Nanobody substitutions against a RelE/ParE family toxin from Shewanella algae

The target, a type II toxin-antitoxin system toxin: MNMNYSVVWEDDGVSDRLQHIEHLFENAGEAVAVKANNKVSSATDLLSASPYMGVGWSGKGRRLNIPALKISLFYSVDDEMKEVRISRMLHNSIRL

The starting nanobody: EVQLVESGGGLVQAGGSLRLSCVASGITSDSWFAAWYRQPPGNERDWVATISGGRERYADSVKGRFTVSRDNAKNTLYLQMNSLEPEDTATYYCWDFFRTIWGQGTLVTVSS

Modelled complex:
């Protein structure tokens, strides 16, 4: 039985996520920021259980959309280490 | 492994002061985002204070009485609580938004 993969946030992804939460705290308040952060955590929990649920993106990279936030997670899967590595978290209008 | 450890709680008379600390261990980045929450007996956890980018934010119930601060060199978040009231009685928690982890909590009891 396959175990859940670890979720690892790379430095750029850490910065993206912190910027998103800080923006929400400043402009929409604590309740909105917490709710959005919980949706990001729920999305990474899904990736932990199903690493390939996102779509293919540029080479070996993958993308998972979080529609409620209009944000995508960009990640790669390391099957040897059992890791989902989040490289970016960007608003959907910024890419493509 | 990242851990958050709160300390500084205790019993204090109304009008008194306490300073809480939250030490984060296992963080290898300067980028962490933590807040103080509290859980009064029999109630849900409520947000108390956050510091981010040098800007402090407070719940209305604690403005003017509590001050949040952070020492990045020590990976420590502080909460200075002044003019304490019995309604401030709660277990105080540190929360790391990024890693979605809580500390174990530190109990503050304010007696009248």
């Amino acid at each position: 039985m396959n175990m859940n993969y670890s979720v690892v946030w790379e430095d750029d992804g850490v910065s993206d996520r912190l910027q998103h939460i800080e923006h929400l705290f400043e402009n929409a308040g604590e309740a909105v920021a917490v709710k959005a952060n919980n949706k990001v955590s729920s999305a990474t929990d899904l990736l932990s259980a199903s690493p390939y649920m996102g779509v293919g993106w540029s080479g070996k990279g993958r993308r998972l959309n979080i529609p409620a936030l209009k944000i995508s997670l960009f990640y790669s899967v390391d099957d040897e280490m059992k890791e989902v590595r989040i490289s970016r978290m960007l608003h959907n209008s910024i890419r493509l | 492994e990242v851990q958050l450890v709160e300390s500084g709680g205790g019993l204090v008379q109304a009008g008194g002061s306490l300073r809480l600390s939250c030490v984060a261990s296992g963080i290898t980045s300067d980028s962490w985002f933590a807040a103080w929450y509290r859980q009064p007996p029999g109630n849900e956890r409520d947000w108390v204070a956050t510091i981010s980018g040098g800007r402090e934010r407070y719940a209305d119930s604690v403005k003017g009485r509590f001050t949040v601060s952070r020492d990045n060199a020590k990976n420590t978040l502080y909460l200075q609580m002044n003019s304490l009231e019995p309604e401030d009685t709660a277990t105080y928690y540190c929360w790391d938004f990024f890693r979605t982890i809580w500390g174990q909590g530190t109990l503050v009891t304010v007696s009248s």

The site is mostly helical, running from target V14 to S41, with W9 on a strand. At the start, binder F33 packs on target I21 and F25, binder F97 on I21, F25, V34 and N37, and binder F98 on W9, V14, R17 and L18. Binder W47, T50 and R57 also lie against F25. The target's acids have polar partners: E22 pairs with binder S52, E26 with R55, and E30 with Y37.

All structures and binding effects here are computed predictions, with no experiment behind them. Residues are numbered sequentially along each chain, not by an antibody scheme. Substitutions are always in the binder, and each mutant is compared with the template, the best design up to that point.

The mutant A34L with F97W ranks better and becomes the template. In CDR3, tryptophan keeps the phenylalanine's packing and its backbone hydrogen bond to target N37, and the larger ring also reaches target A33. Position 34, in CDR1, has no steady contact before or after, and binder R57 loses a hydrogen bond to the E26 backbone. Wider nonpolar coverage may explain the gain, but the two substitutions are not tested apart.

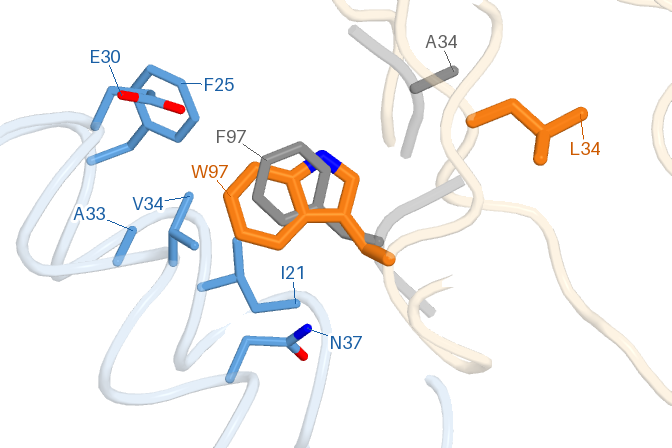
F97W and A34L with target I21, F25, A33, V34 and N37, showing old side chains in gray, new ones in orange and target residues in blue. Throughout, dashed lines are the polar contacts of just the one model drawn; some don't hold up in repeat predictions, and the text doesn't count them.

S29V is predicted to be harmless, ranking about level with the template, which stays. Neither serine nor valine at this CDR1 position makes lasting contact with the target.

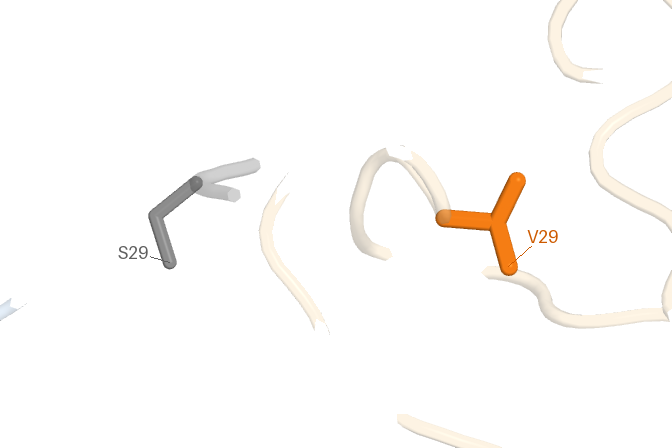
S29V, with the old binder laid onto the new pose and no target residue near enough to draw.

F33S, S52K and F98L together rank far worse, and the mutant cannot be placed reliably on the target. In the template, F33 covers target L18 and I21, S52 in CDR2 hydrogen-bonds to E22, and F98 rests on W9, V14 and R17. Removing two rings probably costs nonpolar packing, though no one substitution can be blamed.

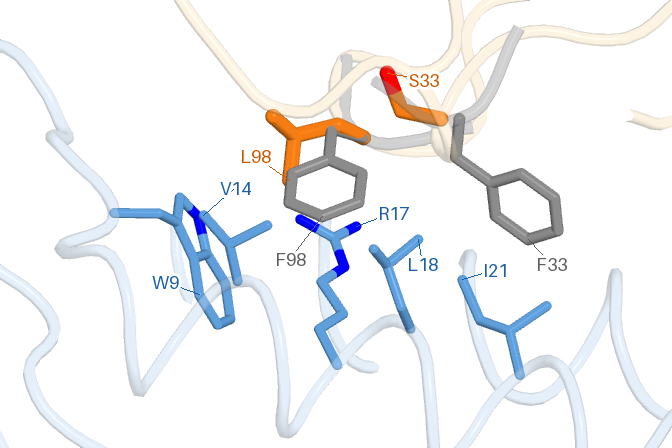
F98L and F33S overlaid on the template's pose, with target W9, V14, R17, L18 and I21.

F98K alone is predicted to be very harmful and leaves the binding mode uncertain. Lysine replaces a flat ring with a flexible, charged chain, likely a poor match for target W9 and V14 and for the positive R17 beside them.

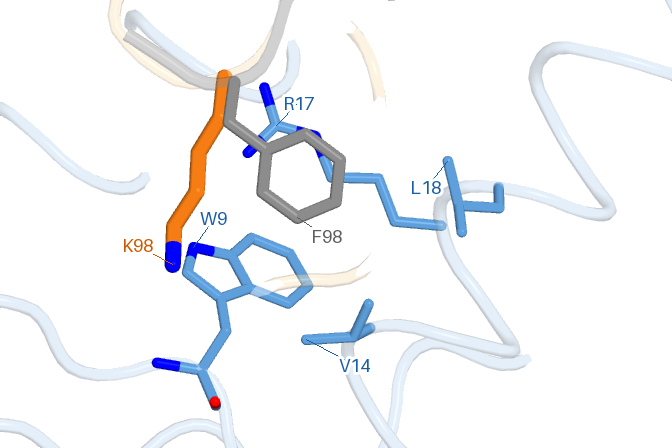
F98K overlaid on the template's pose, with target W9, V14, R17 and L18.

The combination of D30L, S52G and F98S comes out far behind in the prediction, with no dependable pose. Binder D30 has no steady contact to lose, but glycine removes the hydroxyl that bonds to target E22, and serine is probably too small to cover the F98 patch. Either loss could contribute.

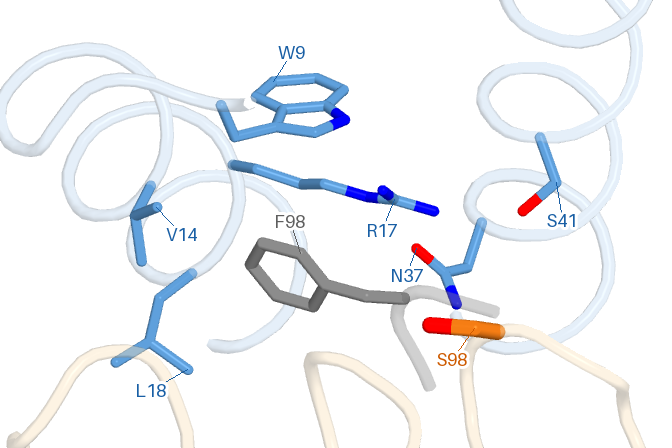
F98S with target W9, V14, R17 and L18.

R57N, F98V and T100Q make a mutant that is inferior by the score and has no trustworthy placement. Asparagine cannot keep the R57 salt bridge to target E26, and valine has much less reach than F98. T100, in CDR3, only grazes target N37 and S41 in the template, so the other two substitutions are the likelier causes.

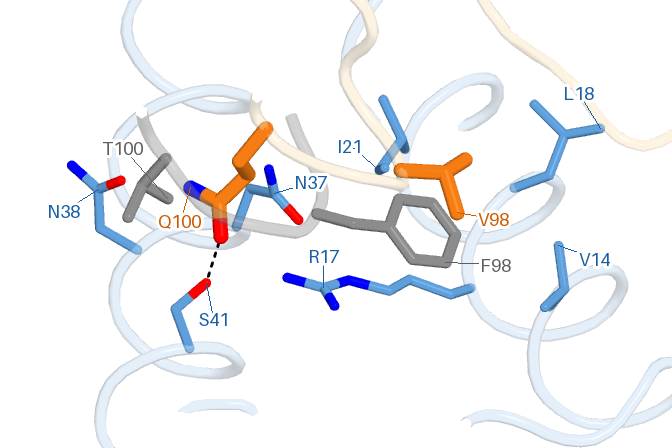
F98V and T100Q with target V14, R17, L18, N37 and S41.

W97V with F98W ranks lower, and its pose is unresolved. Valine shrinks the side chain spanning target I21, F25 and V34, while tryptophan enlarges the one against W9 and V14. Keeping an aromatic residue at 98 is not enough in this pairing.

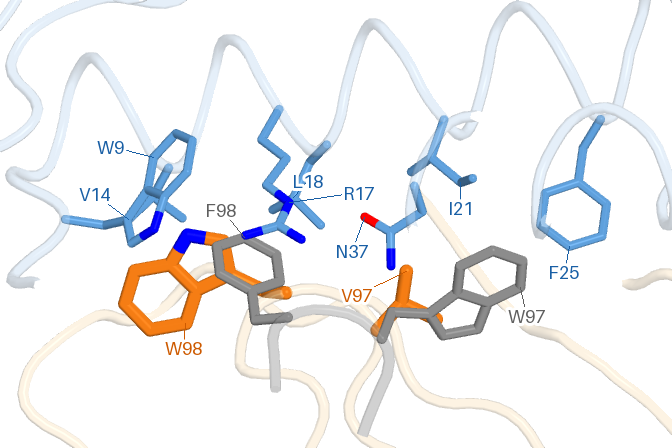
W97V and F98W with target W9, V14, R17, I21 and F25.

D30M with F33Q ranks worse, without a reliable model of the complex. Of these two CDR1 positions, only 33 has steady target contacts in the template. A polar amide plausibly suits target L18 and I21 less well than a ring does.

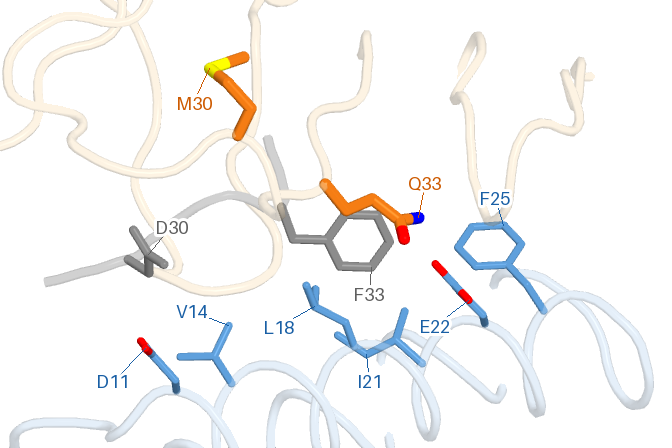
F33Q and D30M with target D11, V14, L18, I21 and E22.

The mutant carrying F33R, S52K and T100V ranks far lower and finds no convincing pose. It replaces both the ring on target L18 and I21 and the small hydrogen-bond partner of E22 with long, positive side chains, and changes the marginal T100. A nearby acid evidently does not guarantee that added positive charge helps.

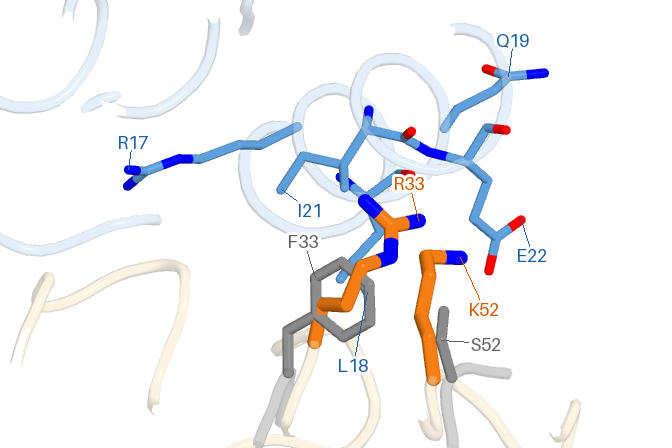
F33R and S52K overlaid on the template's pose, with target R17, L18, Q19, I21 and E22.

F33N is predicted to be harmful, and its placement is uncertain too. As a single substitution, it shows that position 33 matters in its own right. Asparagine is short and polar, and presumably leaves target L18 and I21 poorly covered.

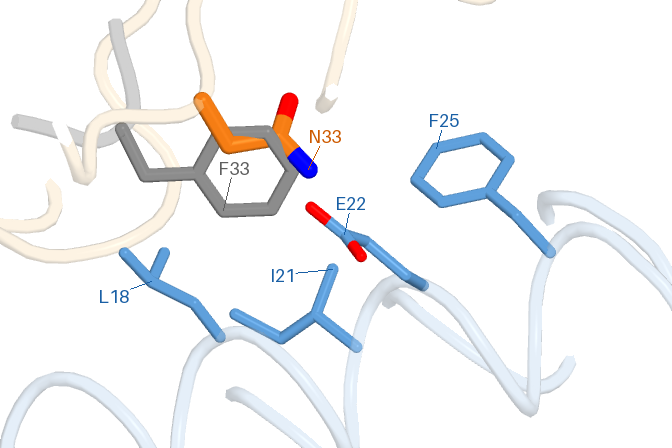
F33N with target L18, I21, E22 and F25.

W97S ranks about the same, so the template is unchanged. Serine gives up all of the tryptophan's packing but keeps the backbone hydrogen bond to target N37 and adds one to R17. Binder F33 gains contact with E22, and T100 a hydrogen bond to S41. These may offset the loss, and a large ring at 97 appears dispensable.

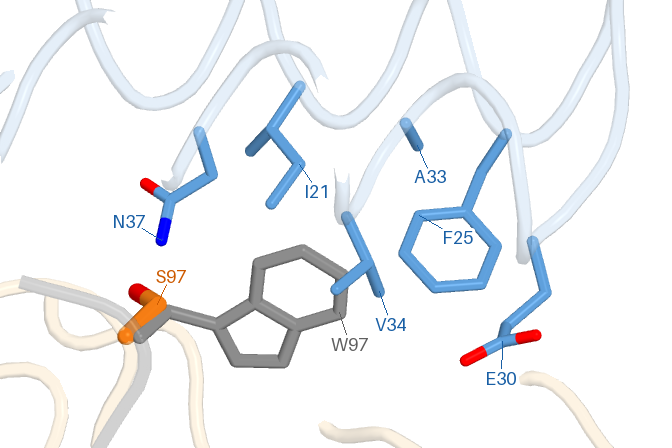
W97S with target I21, F25, A33, V34 and N37.

W97N with T100L comes out far behind in the prediction, with no credible pose. Since serine is tolerated at 97, losing the ring is an incomplete explanation. Asparagine may fit badly, or leucine may prevent the compensating bond from position 100 to target S41.

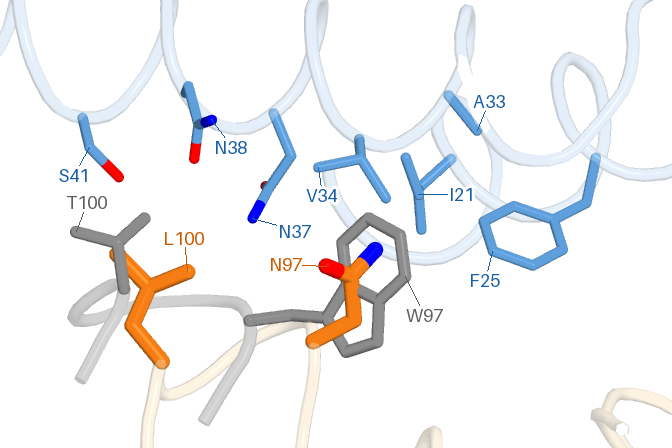
W97N and T100L with target I21, F25, V34, N37 and S41.

W97L with F98Y is far inferior by the score and cannot be positioned with confidence. Leucine keeps 97 nonpolar, and tyrosine only adds a hydroxyl to the ring on target W9, V14 and R17. That patch may have little room for it, but the pair does not separate the effects.

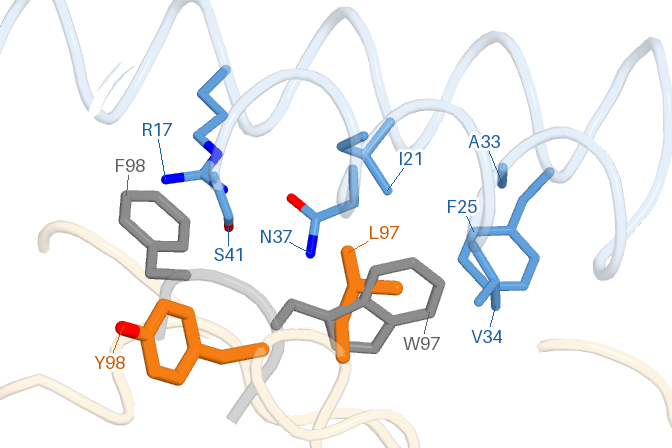
W97L and F98Y with target R17, I21, F25, V34 and N37.

W32Y with G53V ranks higher and becomes the template. In CDR1, W32 has no steady contact, whereas tyrosine packs on target V14 and L18. In CDR2, the light touch of position 53 moves from E22 to L18, and binder F33 gains contact with E22. Fuller coverage of the helix's nonpolar face is a reasonable explanation for the pair's gain.

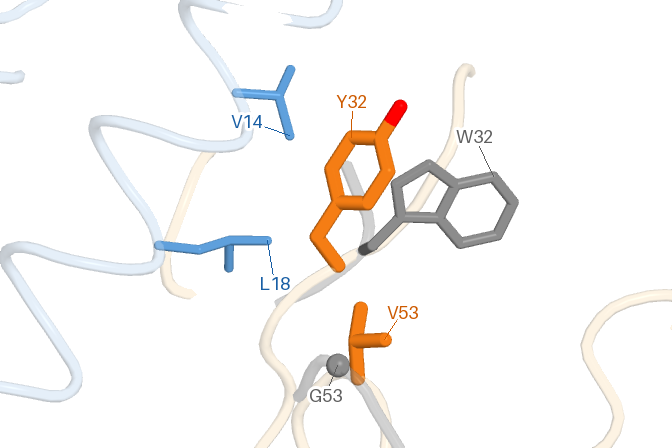
W32Y and G53V with target V14 and L18.

D30K, F33L and V53R together rank far better, and all three carry forward. Where valine only brushes target L18, arginine packs on it and forms a salt bridge with E22, a good use of a long chain with a charged tip. Leucine at 33 keeps L18 and I21 but drops E22, against which binder S52 now packs. Y32 loses L18, and position 30 still has no steady contact. The salt bridge is a plausible source of the gain, though it is not isolated.

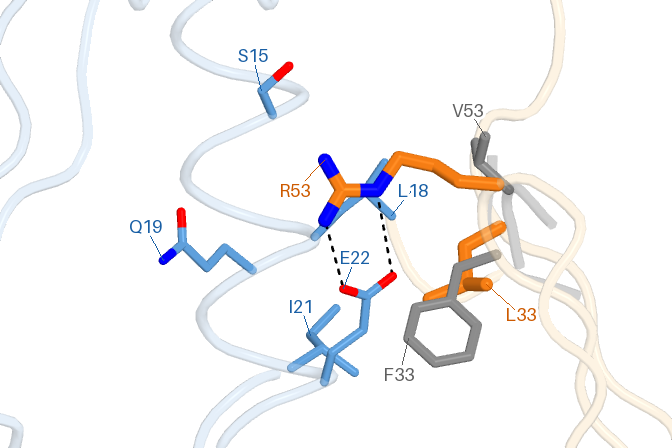
F33L and V53R with target S15, L18, Q19, I21 and E22.

F98L, this time alone, ranks far worse. Leucine packs on target R17 and bonds to it through the backbone, but loses W9, V14 and L18. The R53 salt bridge and the S52 packing against E22 also disappear. Being nonpolar seems insufficient at 98, where the ring may steady the wider interface.

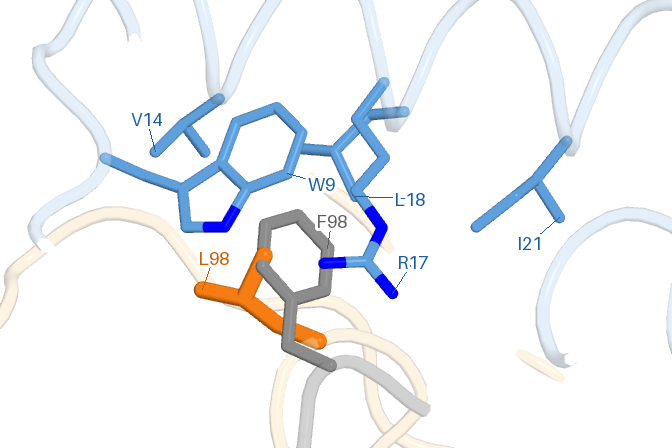
F98L with target W9, V14, R17, L18 and I21.

R55I comes out ahead in the prediction and is kept. This CDR2 arginine forms a salt bridge with target E26, whereas isoleucine makes no steady contact, so the contacts do not explain the gain. Binder R57 still pairs with E26, which may make R55 redundant.

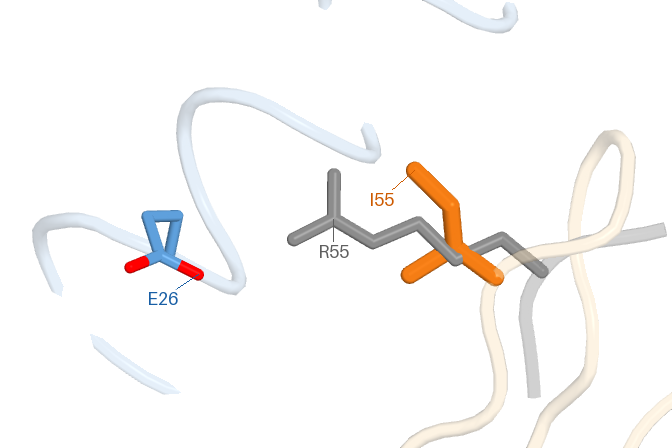
R55I with target E26.

This mutant is the best design overall, ranking far better than the start with a confidently predicted interface. It carries D30K, W32Y, F33L, A34L, G53R, R55I and F97W.

The final sequence: EVQLVESGGGLVQAGGSLRLSCVASGITSKSYLLAWYRQPPGNERDWVATISRGIERYADSVKGRFTVSRDNAKNTLYLQMNSLEPEDTATYYCWDWFRTIWGQGTLVTVSS

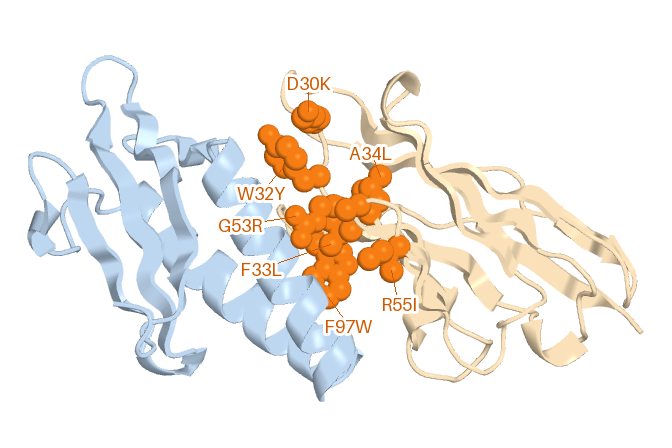
The final complex, with the target in pale blue, the binder in pale orange and side chains that differ from the start as orange spheres.

The predictions favor a binder that covers the target's nonpolar helical surface and meets the acids along its edge. The clearest preference is phenylalanine at binder 98, against target W9, V14, R17 and L18: lysine and leucine each rank far worse alone, and every combination that replaces it falls behind. Position 33 favors a nonpolar side chain, phenylalanine or leucine, on target L18 and I21, and Y32 extends the coverage to V14. Position 97 is more tolerant, with tryptophan or serine ranking alike and both keeping the backbone bond to target N37.

Around this core, the best model pairs binder S52 and R53 with target E22, R57 with E26, and Y37 with E30, while W47 packs on F25 and E30. These are worth preserving, although none is tested alone, and a second arginine for E26 at position 55 appears unnecessary. The predictions argue against replacing F98 or putting a polar or charged residue at 33, and they suggest caution at S52, which is only ever changed in mutants that rank lower.